# Shaping a minibinder against an LTXXQ motif protein

A tryptophan near the target's C-terminus was the most distinctive residue of the site, lying at the end of a helix that offered leucine, methionine and phenylalanine side chains among arginines. The target was an LTXXQ motif family protein from Roseivirga pacifica, possibly a single domain of it, and the binder was an 81-residue minibinder with three helices.

Target sequence: MKRVIFIALFFTTVGLFAQDRRGPSPEEMERIKAAKVAFVTERLELDSKTAQKFWPIFNEYEEAKEKLGKEFFEKMVDDFGIHSLSREAEKLNDEQSEKLLALLLDKQEQQLSLEKDYMAKFAKVLSPKQVLLVHRFDSDFRRKLMNRFWDDKGRDNRGNPRGGGQ

Starting binder: DLEEILIVFRYMVWEDILNGDTDDDNADQLAEEVAEMMTAQLGKRLGLSDDEKDEAFDILFEYFRNQYIFLVQNPPDFDSS

Folding the sequences together gives this model.
Amino acid sequence: MKRVIFIALFFTTVGLFAQDRRGPSPEEMERIKAAKVAFVTERLELDSKTAQKFWPIFNEYEEAKEKLGKEFFEKMVDDFGIHSLSREAEKLNDEQSEKLLALLLDKQEQQLSLEKDYMAKFAKVLSPKQVLLVHRFDSDFRRKLMNRFWDDKGRDNRGNPRGGGQ
Amino acid sequence: DLEEILIVFRYMVWEDILNGDTDDDNADQLAEEVAEMMTAQLGKRLGLSDDEKDEAFDILFEYFRNQYIFLVQNPPDFDSS
């Protein structure tokens, strides 16, 4: 057996990949939260006075978004028996499809209301530019996480002479 | 490191679940990106040849694609209130 195949089979059958972890552990979520705090602080250029007012609001916002997402997912599973709309929509009859669409639109309306409420709260302690950056943080942080562990040689080397010579 | 890549993978799947965005294109995209990162790390640590990296990537991509689908179908218990 080739060395690589043995290594991959070991990871997939015994160790790193086959744990009973269904999602981020509480410890893993704390590590992600710490990374998010660092990212937000740097991007908004928060001083300590502003940070003291900002973080309670931001934490409430993040918890509210998570709650909304969990509630929608739980209803999708409990009421419709699916875990992925895109993958499993063909399992639904017309009545179920109509009801799930109504649930989805209701969730989207609640998301917009939540965003409006919290952007107004942020505006009381942040500049308009900073509030705009807060609104973009989910997508920007996702990109930051992927780039944090990405080997620069794989991405930054595409137009680089070293990448071309390898 | 490899553990941090796995933490990011689980977090990204979790975010896709919460956003209702767990289609096959997203599974393939995340699995590809994570398999590339992990192959690069293994290649550095073990001195893998280009052929060995290609083989590692193929195995890891299949693993992470299947793991994505598994996690979507077996999420953490949300109702622990």

All structures and outcomes here are computed predictions, and none was checked by experiment. Each trial mutated the baseline, meaning the best binder so far, and was compared with it.

## Contacts across the three helices

The first trial combined L18->F, L30->G and L48->M. Binder L18 had packed against target E66, G69 and K70, L30 had rested on target M146, and L48 had only grazed target R3. The result was a large predicted loss, and the mutations were discarded. The complex could not be modelled reliably, so the cause was uncertain: phenylalanine may have crowded its site, or glycine may have weakened helix 2.

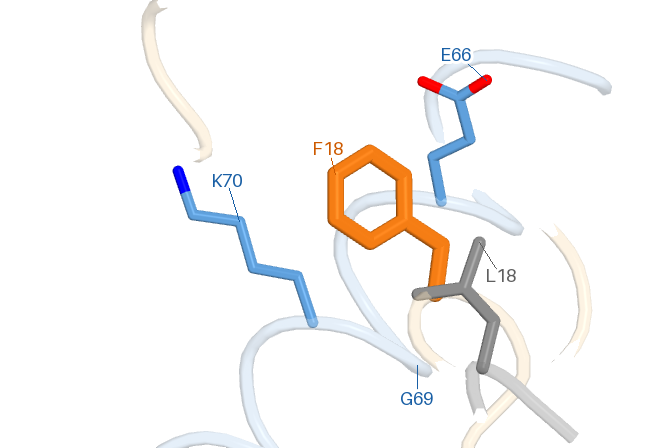
L18->F beside target E66, G69 and K70, with the old side chain gray, the new one orange and target residues blue. These views use one predicted model apiece and draw its polar contacts as dashes; the text goes by what most predictions agree on, which may be fewer bonds.

L60->I altered a helix 3 residue with no steady target contact. Predicted binding was essentially unchanged, and leucine stayed. The isoleucine packed against target F11, but binder contacts with target R31 and M146 lapsed, perhaps offsetting it.

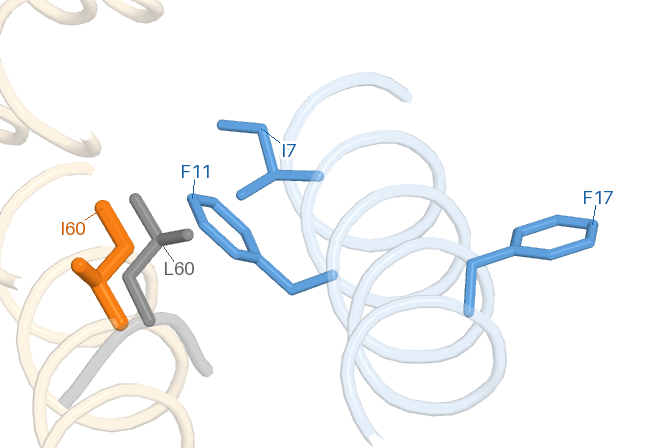
L60->I with target I7, F11 and F17.

G47->D placed a carboxylate in a binder loop that just brushed target R3. Predicted affinity hardly moved, and glycine was retained. The aspartate formed no salt bridge with R3, probably being too peripheral to use its charge.

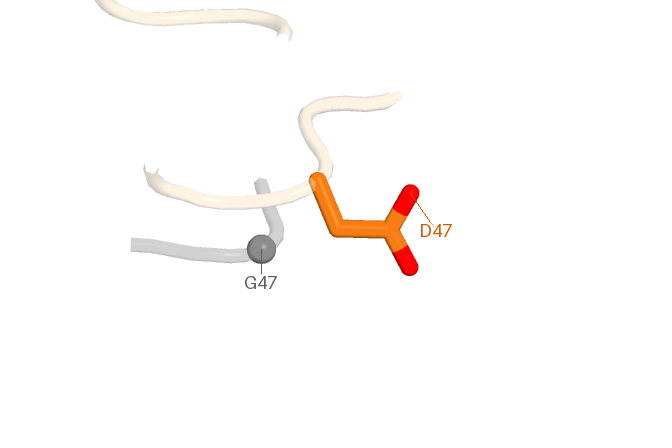
G47->D, with no target residue near enough to draw.

## Helix 1 and the C-terminal tail

D16->Q neutralized a binder residue that had formed a salt bridge with target R142. Predicted binding held level, leaving the baseline in place. Glutamine found no lasting partner, which suggested that the ion pair had contributed little.

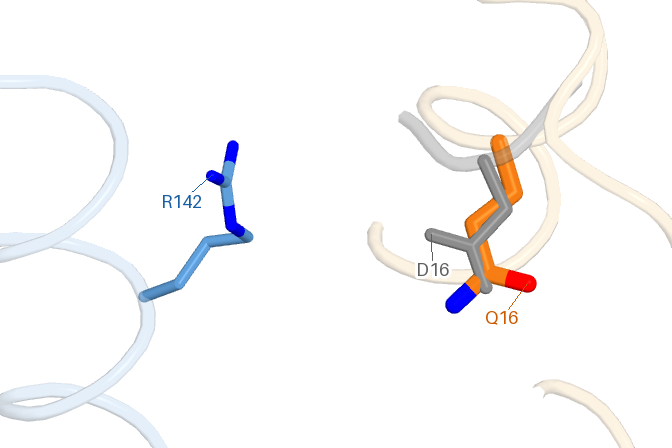
D16->Q near target R142.

The fifth trial brought together I7->M, Y11->R, L18->F and M37->A. Binder I7 had lain against target E28, R31 and I32, and Y11 against target M29, I32, F141 and L145. L18 had its contacts around target G69, while M37 had met target M146, F149 and W150. Predicted affinity fell sharply, and the set was dropped. No dependable binding arrangement emerged. Putting a charge into Y11's hydrophobic surroundings and truncating M37 were both plausible causes, as was L18->F, shared with the first trial, but none was isolated.

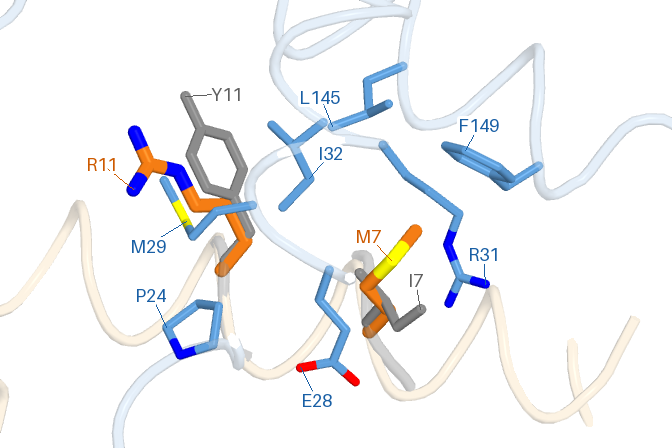
Y11->R and I7->M among target P24, E28, M29, R31, I32, L145 and F149.

In the binder's tail, D79->H replaced an aspartate at the fringe of target E74. There was no appreciable predicted change, so it was not kept. Histidine stayed equally marginal, and any repulsion it relieved was presumably weak.

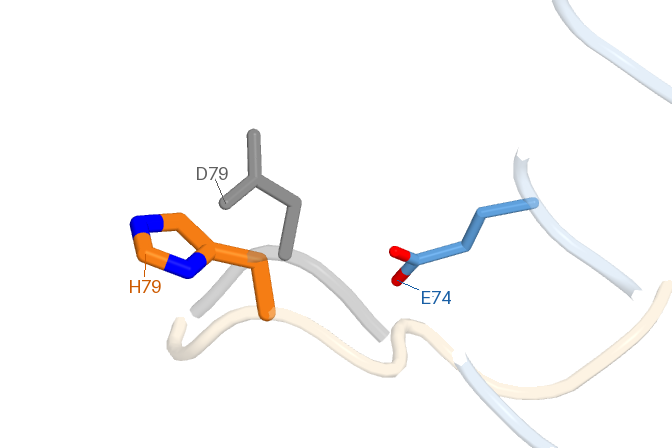
D79->H near target E74.

## Around target W150, F11 and F73

Next came M37->I, A40->Y and Y63->W. Binder M37 had packed on target M146, F149 and W150, A40 had lacked a stable contact, and Y63 had leaned on target T12. Predicted binding improved, and this design became the baseline.

I37 preserved the methionine's contacts. Y40 reached target W150 and G154 and hydrogen-bonded to D151, while W63 packed against target F11 and L16 and hydrogen-bonded to the F11 backbone. Large aromatics with polar groups can cover hydrophobic surface while donating a hydrogen bond, a likely explanation here, although the credit belonged to the set.

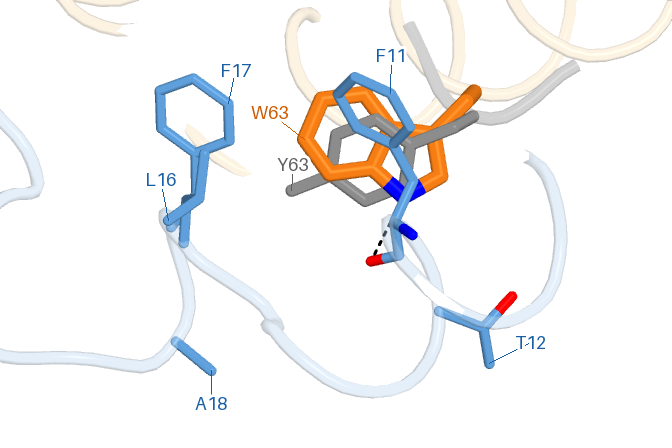
Y63->W with target F11, T12, L16, F17 and A18.

I17->M changed a helix 1 residue resting on target F73. The prediction stayed about the same, and the baseline stood. Methionine met the same ring, so either aliphatic side chain seemed to suit it.

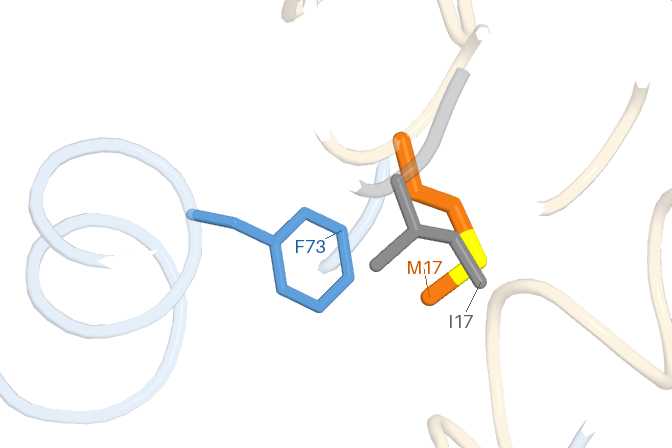
I17->M against target F73.

The ninth trial joined E33->Y, V34->F, E36->H and W63->F. Binder E33 and V34 had skimmed target M146, E36 had packed on target W150, and W63 had held target F11 and L16. Together they gave neither a predicted gain nor a loss, and were set aside.

Y33 packed on target M146 and hydrogen-bonded to its backbone and to N147 and W150. F34 found no steady partner, and H36 stayed on W150. F63 touched target F11 and V14 but could not supply the indole's hydrogen bond. Gains at one position may have cancelled losses at another.

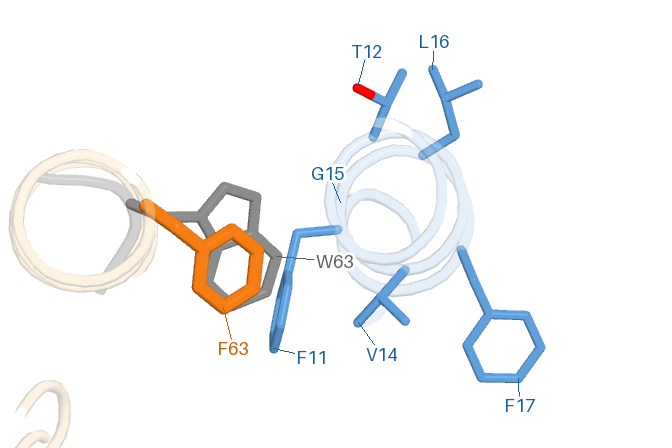
W63->F with target F11, T12, V14, G15, L16 and F17.

## The target's R87 loop region and N-terminus

A27->M lengthened a helix 2 residue that had made no consistent target contact. Predicted affinity was little altered, and alanine remained for this baseline. The methionine reached target R87, but lying along a flexible arginine probably buried little surface.

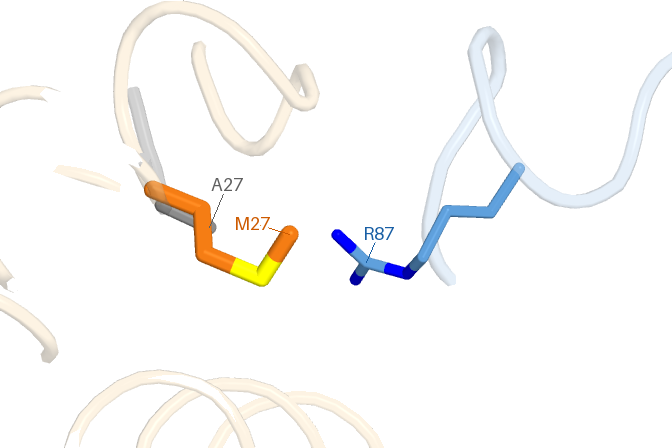
A27->M beside target R87.

E3->D, D16->S, D24->Q and Q67->M followed. Binder E3 had paired with target R21 while sitting near target E28, and D16 had paired with target R142. D24 had a salt bridge to target R87 and a backbone hydrogen bond to target S86, whereas Q67 had no regular partner. Predicted binding was comparable to the baseline, which was retained.

D3 and S16 lost steady contact, Q24 kept the backbone bond and R87 packing without the ion pair, and M67 only approached target G15 and A18. These salt bridges appeared dispensable, in agreement with D16->Q.

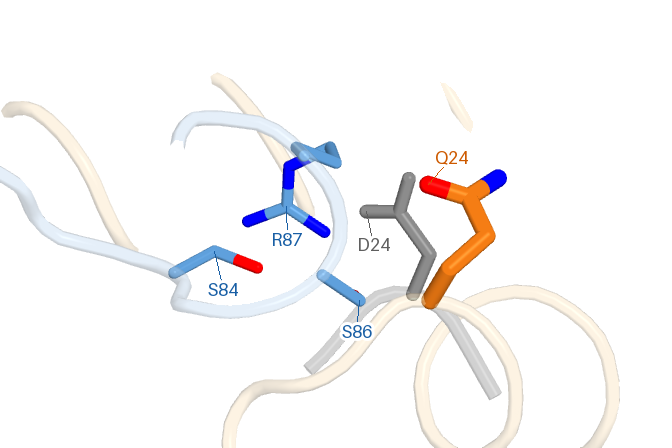
D24->Q with target S84, S86 and R87.

The twelfth trial combined L6->F, I17->M, A27->M and E55->R. Binder L6 had touched target L16, I17 had touched target F73, A27 had been free of steady contact, and E55 had packed on target M1 and V4. This gave a predicted gain, and all four were carried forward.

F6 now packed on target F11, M17 stayed on F73, M27 barely reached target R87, and R55 kept the glutamate's partners. Both methionines had been neutral alone, which pointed toward F6, R55 or a combined effect. Aromatic packing on F11 was one possibility, but the contacts did not settle it.

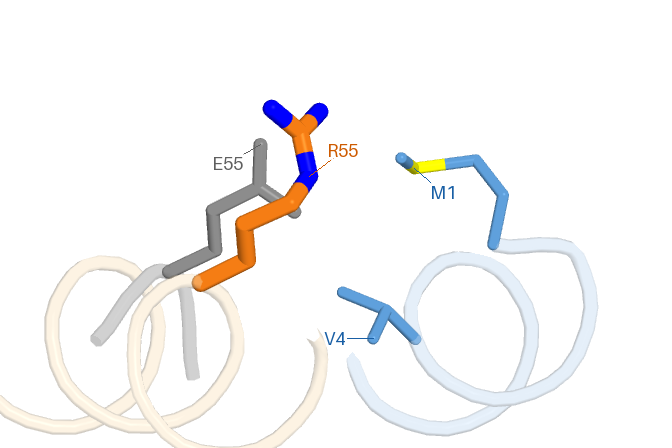
E55->R with target M1 and V4.

## Beside target R21

R10->E reversed the charge of a helix 1 residue that had formed a salt bridge with target E28 while lying close to target R21. Predicted affinity rose, and the mutation entered the baseline. E10 paired with R21 and packed against target G23 and P24, though it now sat near the like charge of E28. The site thus held both attraction and repulsion for either charge. The acid probably fitted better because this target loop carried consecutive arginines, R21 and R22, and the added packing may have helped.

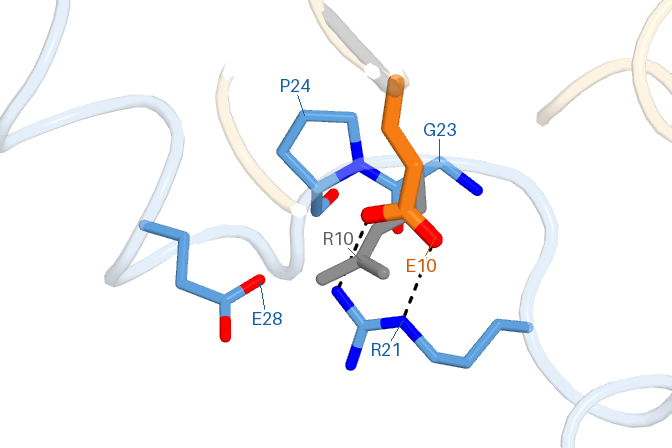
R10->E among target R21, G23, P24 and E28.

## The end of helix 1 and the face of helix 2

L18->M revisited the binder leucine on target E66, G69 and K70. It made no real difference to predicted binding and was not adopted. Methionine kept E66 and K70, exchanging the G69 contact for a backbone hydrogen bond with K70. The site seemed to accept a flexible side chain of similar size.

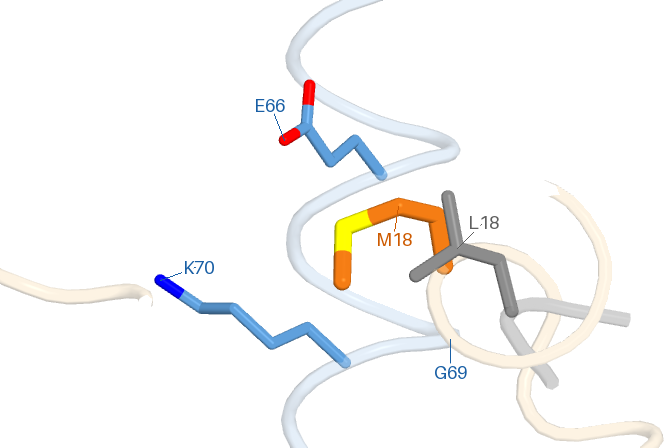
L18->M with target E66, G69 and K70.

G20->W put a large ring on a binder loop that had lightly touched target F72 and K107. Predicted affinity stayed level, so glycine was kept. The tryptophan packed against target F72, F73, M76, I82 and H83, yet binder N19 and Q73 lost their backbone hydrogen bonds to the target. Those losses, or strain from replacing a loop glycine, may have absorbed the benefit.

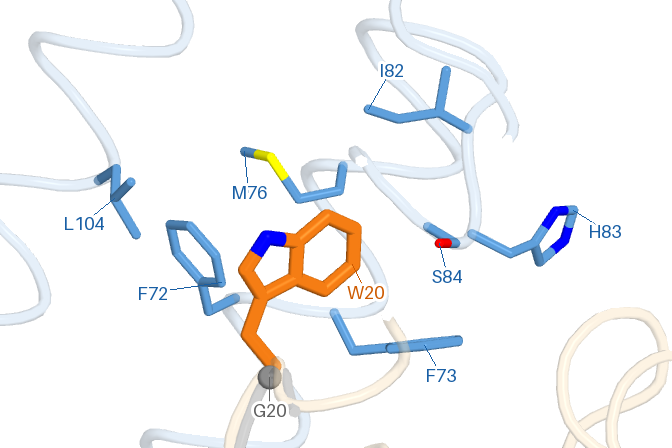
G20->W with target F72, F73, M76, I82, H83, S84 and L104.

E36->Q removed the charge from a binder residue lying on target W150. Predicted binding was unchanged, and glutamate remained. Glutamine packed there too, suggesting, as histidine had, that this contact did not need an acid.

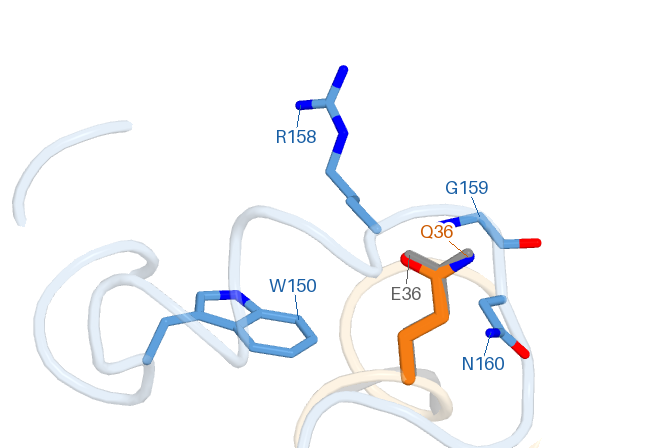
E36->Q with target W150, R158, G159 and N160.

## What the target wants from a binder

The best design carried L6->F, R10->E, I17->M, A27->M, M37->I, A40->Y, E55->R and Y63->W. It represented a large predicted gain over the start, with a confidently modelled interface.

Final binder: DLEEIFIVFEYMVWEDMLNGDTDDDNMDQLAEEVAEIMTYQLGKRLGLSDDEKDRAFDILFEWFRNQYIFLVQNPPDFDSS

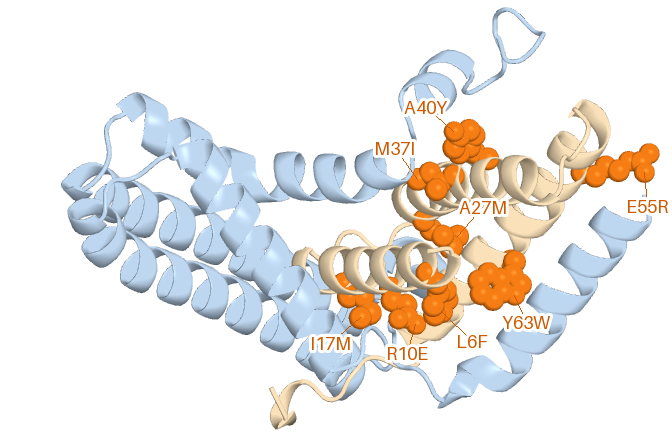
The final complex, with the target pale blue, the binder pale orange and side chains that differ from the start as orange spheres.

The predictions favored a hydrophobic face on helix 1, with binder V8, Y11 and M12 covering target L145 and its neighbours, isoleucine or methionine at position 17 on target F73, and leucine or methionine at 18. They also favored, as a group, I37 and Y40 around target W150 and W63 against target F11. The clearest single preference was for glutamate over arginine at binder position 10, beside target R21.

Charges at binder positions 16, 24, 36 and 79 appeared negotiable, and extra contacts at 20, 27 or 60 brought no predicted benefit alone. The combinations to avoid paired phenylalanine at 18 with either glycine at 30 or arginine at 11 and alanine at 37, although those residues were never tested singly.